Side-chain substitutions in a minibinder against a deazaflavin-dependent oxidoreductase

The target is a nitroreductase family deazaflavin-dependent oxidoreductase from the Terrabacteria group.

Target sequence: MFERLADRDFAYLTTTGRRTGKEHRIEIWFAVRDGRVYMLSGGGDRADWVRNLRKTPRVRLRIGTQTASAKARVLRAGTKEDELARQLLDGKYQGWHQGRRLSGWARNALPVAIELG

Starting binder sequence: MNLSPENEARAEAAVREMRRFMAQGFVKDEAEAHMPELLKQLDPEIAPEVARRLEPNFKEYYPEDE

The two are predicted to dock like this:
């Protein structure tokens, strides 16, 4: 669904506020792989959007003109998907490629996967 | 605001830089540390306009009532 839009600069992620229930839509960097969308939280678990989606994993995602309901999940450290997410984001936005050290952002961030449906 | 073409380009670049910073998912403290340094380097005419353009995004990233 979002594969054709993988070169866009921002996605727009809407989370449900964990205290108020209000929607909050942020611009955020993203990468697409195999029908999944990945994001990195530079602020880790402290970021409001991460705290929101941990409480309410159902999110809304817009890339370009395409909007979809999706489920967010925070990736577990040390898994293949965790490392893939870091590599995809750092490659897209920071010029990383195999054989290079990940940026400090990508090494220290908390990856999140967004699954359509 | 009636910025000169040069100052408009500088304002747009600053807004873009801050949007890219926030899009990396950093927390409020990190954004607040980054933004004052950016604004200090701007002409006084430019800095208020940059802050105004960023305010809606800032409120969404860092909602006070959450």
């Amino acid at each position: 669904m979002f594969e054709r839009l993988a070169d866009r600069d921002f996605a727009y992620l809407t989370t449900t506020g964990r205290r108020t229930g209000k929607e909050h839509r942020i611009e955020i960097w993203f990468a697409v792989r195999d029908g999944r969308v990945y994001m990195l939280s530079g602020g880790g678990d402290r970021a409001d959007w991460v705290r929101n989606l941990r409480k309410t994993p159902r999110v809304r995602l817009r890339i370009g003109t395409q909007t979809a309901s999706a489920k967010a999940r925070v990736l577990r450290a040390g898994t293949k998907e965790d490392e893939l997410a870091r590599q995809l984001l750092d490659g897209k936005y920071q010029g990383w490629h195999q054989g290079r050290r990940l940026s400090g952002w990508a090494r220290n961030a908390l990856p999140v996967a967004i699954e359509l449906g | 605001m009636n910025l000169s073409p040069e100052n408009e380009a500088r304002a747009e670049a600053a807004v873009r830089e801050m949007r890219r910073f926030m899009a990396q998912g950093f927390v409020k403290d990190e954004a607040e540390a980054h933004m004052p340094e950016l604004l200090k380097q701007l002409d006084p005419e430019i800095a208020p306009e940059v802050a105004r353009r960023l305010e809606p995004n800032f409120k969404e990233y860092y909602p006070e009532d959450e």

All structures and binding effects here are computed, and it would take experiments to confirm them.

The first candidate modifies the binder through Q24M, and its predicted affinity holds steady. The binder's Gln24, in helix 1, lies against target Trp29 and Trp105 and uses its backbone to hydrogen-bond with Gly42 and Trp105. Methionine keeps all of this, which suggests the side-chain amide is dispensable. The starting design remains the baseline.

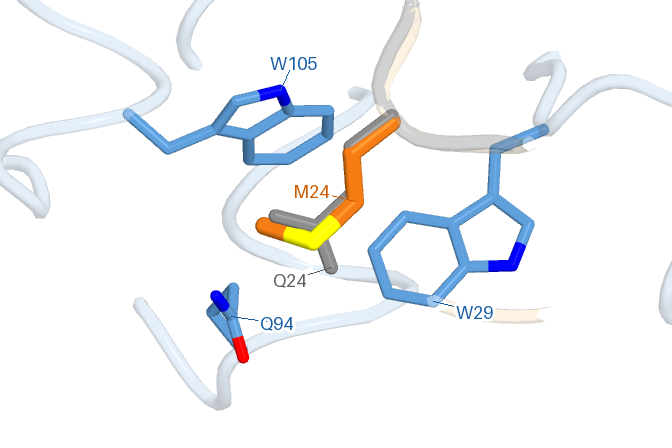
Q24M with target Trp29, Gln94 and Trp105, showing the old side chain in gray, the new one in orange and target residues in blue. Dashes in these pictures mark polar contacts in a single prediction; the discussion ignores those that don't recur across predictions.

A quick pass on A23R: it seems to hurt predicted binding badly. Ala23 in binder helix 1 nestles against target Phe10, Ile28 and Trp29. Arginine keeps these neighbors and forms a salt bridge with target Glu27, but binder Arg19 loses its own bridge to that residue. The substitution probably adds crowding while merely trading one ion pair for another, and it is dropped.

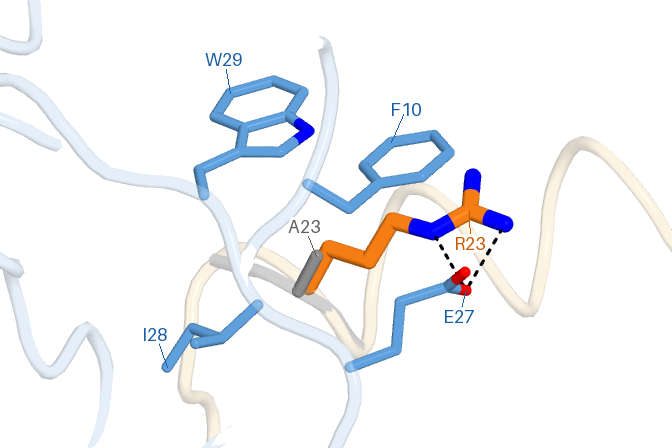
A23R with target Phe10, Glu27, Ile28 and Trp29.

Judged against the baseline, G25Y confers greatly diminished binding in the prediction. The backbone of binder Gly25, in the loop after helix 1, hydrogen-bonds with target Ser41, Gly42 and Gly43. With tyrosine, the binder cannot be placed reliably, plausibly because so close an approach leaves no room for a ring. Glycine stays.

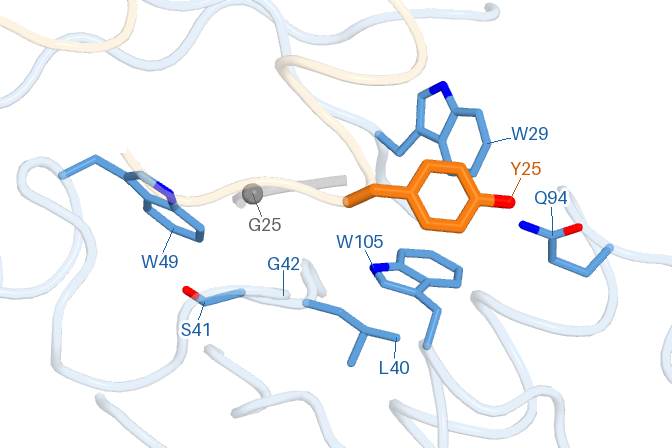
G25Y laid onto the earlier pose, with target Trp29, Ser41, Gly42 and Trp49.

Now, when it comes to E66Q, predicted binding gets better. The binder's terminal Glu66 touches target Gly17, Thr20 and His24 and hydrogen-bonds with Arg18, Arg19, Thr20 and His24. Glutamine stays in contact with target Arg19 and His24 and makes new hydrogen bonds to Asp48 and Asn52. Removing a negative charge may make it easier to settle beside the acidic Asp48. Nearby, binder Glu60 gains a salt bridge with target Arg25, and binder Asp65 switches its bridge from target Lys22 to target Arg19. This candidate becomes the baseline.

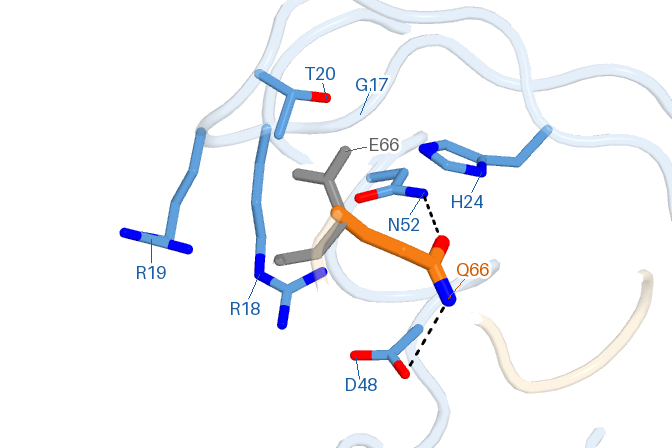
E66Q with target Arg19, Thr20, His24, Asp48 and Asn52.

The G25S candidate is built from that baseline, and it is predicted to be much the weaker binder. Glycine's backbone pairs with target Gly42 and Gly43, whereas serine yields no dependable model of the complex. Even a small side chain may crowd this spot or disfavor a backbone shape that glycine adopts easily. The substitution is set aside.

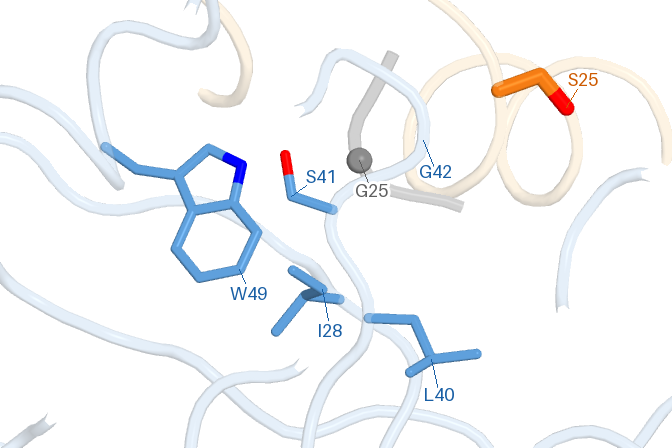
G25S laid onto the earlier pose, with target Ile28, Ser41, Gly42 and Trp49.

R19Y appears to impair modelled binding. The binder's Arg19, in helix 1, forms a salt bridge with target Glu27, which tyrosine only grazes. The bridge from binder Arg20 to target Asp9 also disappears. Lost charge pairing is the likely cost, and arginine is kept.

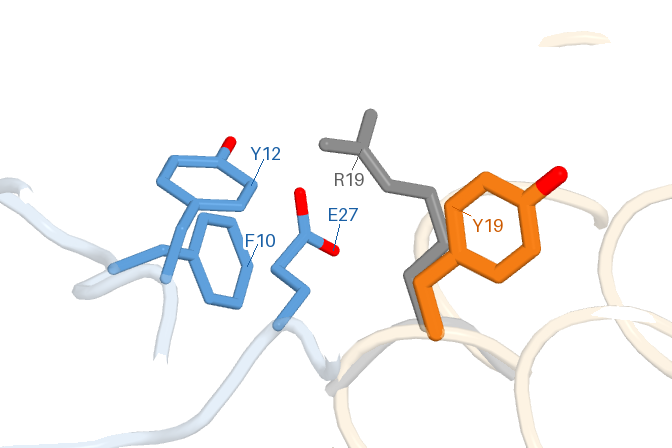
R19Y with target Phe10, Tyr12 and Glu27.

With Q24F as the modification, the binder's predicted affinity falls steeply. Glutamine rests on target Trp29 and Trp105, but the phenylalanine candidate has no trustworthy placement. Aromatic rings often pack well against tryptophan, so the trouble may be fitting a wide, rigid group into this space. The baseline stands.

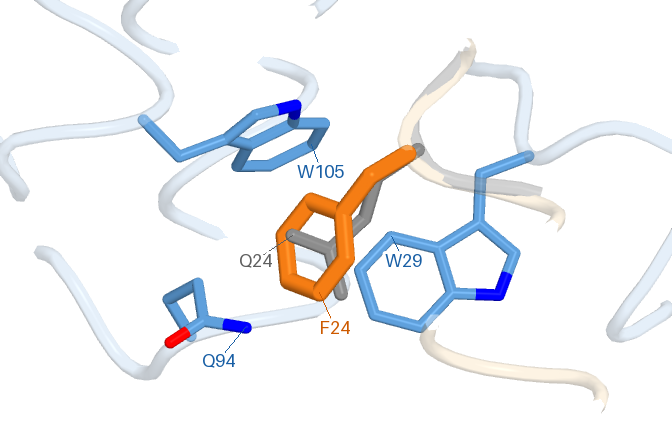
Q24F with target Trp29, Gln94 and Trp105.

A quick look at Y61Q: it seems to help predicted binding. Tyr61 in binder helix 3 leans on target Ile26 and Glu27. Glutamine keeps the Ile26 contact and hydrogen-bonds to the Glu27 backbone, although binder Asp65 loses its bridge to target Arg19. A flexible amide may suit this target strand better, but tyrosine makes such a bond in the starting design, so the explanation is tentative. Y61Q joins E66Q in the baseline.

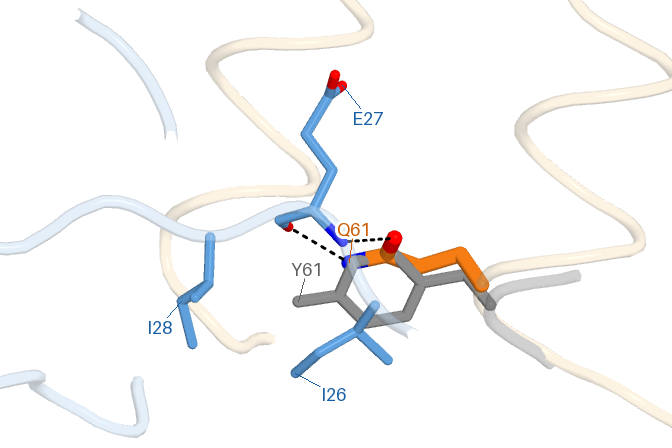
Y61Q with target Ile26, Glu27 and Ile28.

Compared with the baseline, Q24S confers far weaker computed binding. There is no reliable bound arrangement to inspect. Serine is presumably too short to reproduce glutamine's packing against target Trp29 and Trp105, and it is not carried forward.

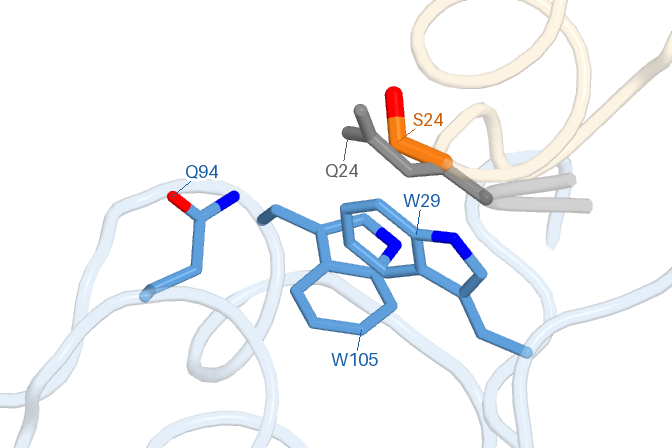
Q24S laid onto the earlier pose, with target Trp29, Gln94 and Trp105.

As for G25N, predicted binding gets much worse. Asparagine preserves the backbone bonds to target Gly42 and Gly43 and adds contact with Ile28 and Trp49. Other contacts shift both ways, and the losses include the hydrogen bonds from binder Ala23 to target Trp29 and from binder Gln61 to target Glu27. Making room for the side chain seems to disturb the wider fit, so Gly25 remains.

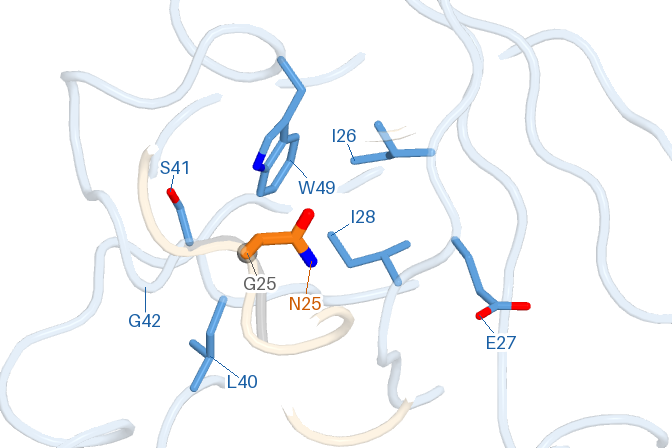
G25N with target Ile28, Ser41, Gly42 and Trp49.

Built from the same baseline, the R20G candidate is predicted to bind neither more strongly nor more weakly. Arg20 in binder helix 1 forms a salt bridge with target Asp9 and lies against Phe10 and Trp29, while glycine only brushes Trp29. Those contacts apparently contribute little on balance, as is common for salt bridges exposed to water. The baseline keeps arginine.

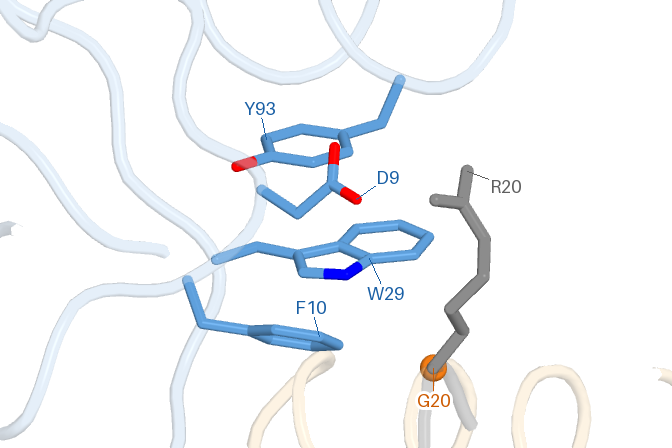
R20G with target Asp9, Phe10, Trp29 and Tyr93.

R16L appears to improve computed binding. Arg16 in binder helix 1 has no lasting contact with the target, whereas leucine settles against target Phe10. Covering that ring with a nonpolar side chain probably explains the gain, which comes despite binder Val27 losing touch with target Gly43. R16L enters the baseline.

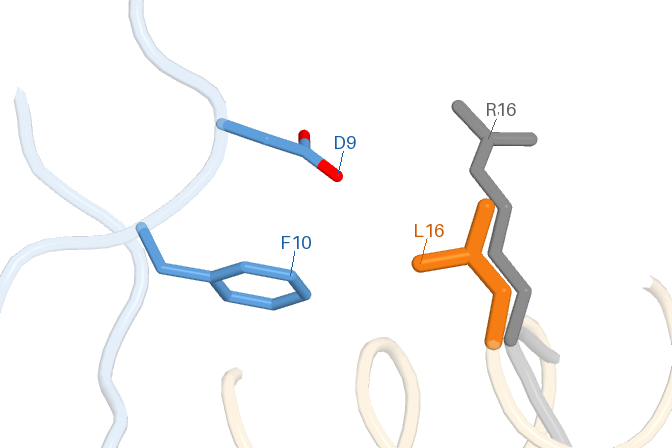
R16L with target Asp9 and Phe10.

The updated baseline is modified through Q24M, and its predicted affinity holds steady. As before, methionine matches glutamine's packing against target Trp29 and Trp105 and preserves the backbone hydrogen bonds. Similar length and flexibility seem to be enough. Gln24 is retained.

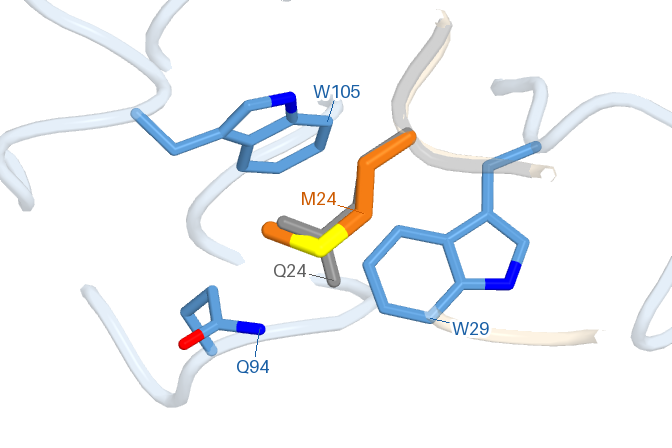
Q24M with target Trp29, Gln94 and Trp105.

A quick pass on Q66Y: it seems neutral for predicted binding. Tyrosine gives up glutamine's hydrogen bonds to target Asp48 and Asn52, lying instead along target Arg18 and Arg19 and adding a backbone bond to Thr20. Binder Asp65 also regains its bridge to target Lys22. The exchanges may cancel out, and the baseline is unchanged.

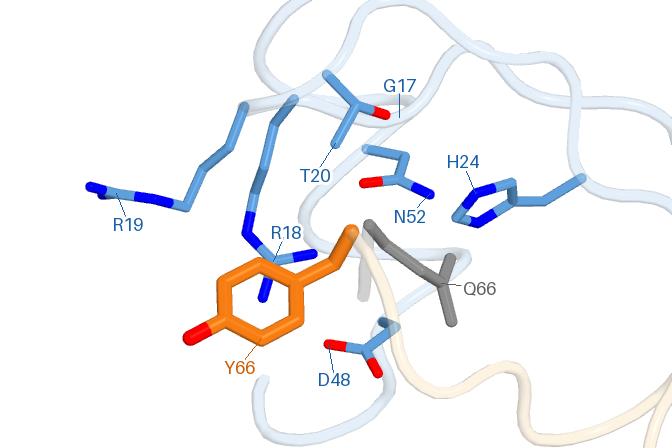
Q66Y with target Arg18, Arg19, Thr20, Asp48 and Asn52.

Set against the baseline, Q66H confers no real change in expected binding. Histidine keeps a hydrogen bond to target Asp48, loses the one to Asn52, and pairs its backbone with target Arg18, Arg19 and Thr20. Three largely uncharged residues fare alike with different contacts, which suggests that shedding glutamate's charge matters more than any one bond. Gln66 stays.

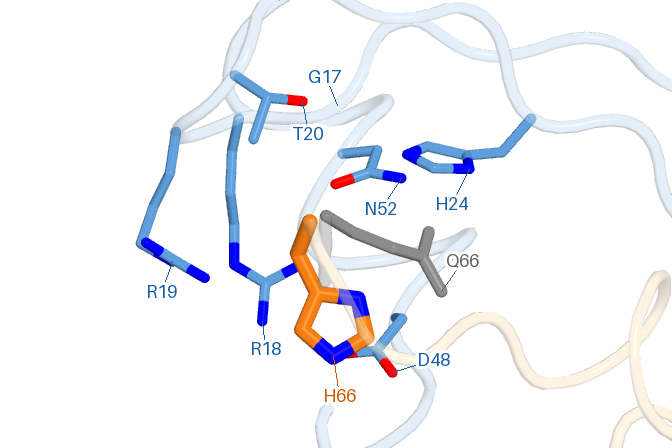
Q66H with target Arg18, Arg19, Thr20, Asp48 and Asn52.

When it comes to A23L, modelled binding gets far worse. Leucine keeps alanine's contacts with target Phe10, Ile28 and Trp29 and also reaches Glu27. Although contacts form farther along the binder, its Leu16 and Arg20 both come off target Phe10, and Arg20 loses its bridge to target Asp9. As with arginine at position 23, bulk is the likely problem, and alanine is kept.

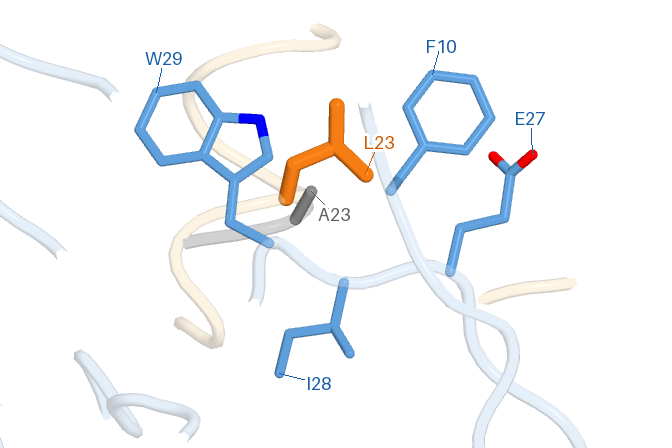
A23L with target Phe10, Glu27, Ile28 and Trp29.

The R20V candidate is built from the baseline, and its predicted binding is neither stronger nor weaker. Valine still touches target Trp29 but lacks arginine's Phe10 contact and Asp9 salt bridge. Like glycine, it points to a tolerant position, and the baseline is left as it is.

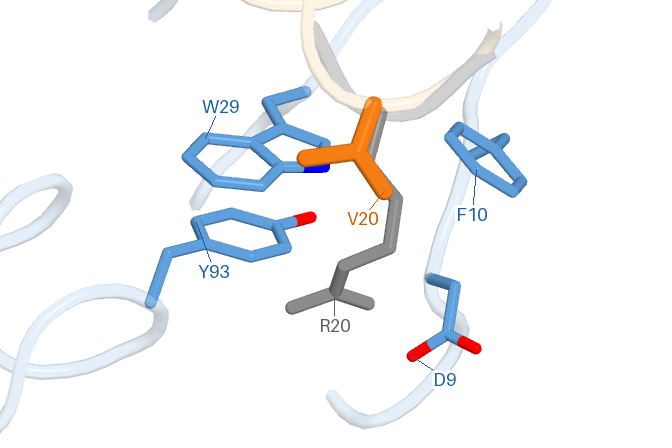
R20V with target Asp9, Phe10, Trp29 and Tyr93.

The best design overall carries R16L, Y61Q and E66Q, and it is predicted to bind far better than the starting design, with a confidently modelled interface.

Final binder sequence: MNLSPENEARAEAAVLEMRRFMAQGFVKDEAEAHMPELLKQLDPEIAPEVARRLEPNFKEQYPEDQ

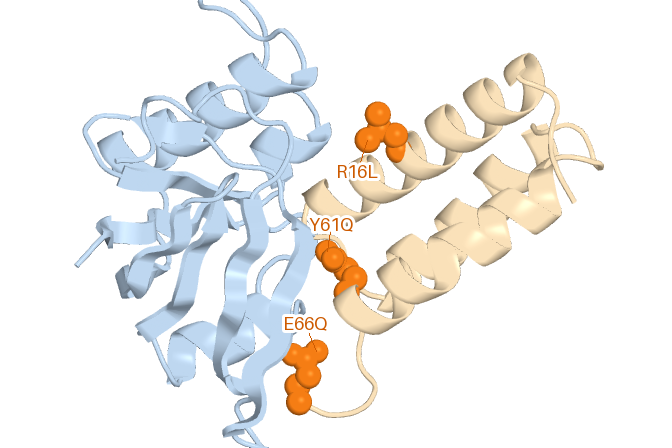
The final complex, with the target in pale blue, the binder in pale orange and the side chains changed by R16L, Y61Q and E66Q as orange spheres.

Above all, the predictions favor a close fit where binder helix 1 runs into its loop and hydrogen-bonds to the backbone of target Trp29, Gly42 and Gly43. That means a small alanine at binder position 23, a flexible, unbranched glutamine or methionine at 24 to lie against the target's tryptophans, and glycine at 25. They argue strongly against bulk at 23, a ring or a very short side chain at 24, and every replacement tried at 25, even one that adds contacts.

Around that core, they favor a nonpolar leucine at binder position 16 against target Phe10, a positive arginine rather than tyrosine at 19 opposite target Glu27, glutamine over tyrosine at 61 beside target Ile26, and an uncharged residue over glutamate at 66. Binder position 20 accepts arginine, glycine or valine about equally. Binder Phe26 and Val27 also touch the target, at Gly42 and Trp105 and at Arg46 and Ala47 respectively, but no candidate tests which side chains they need.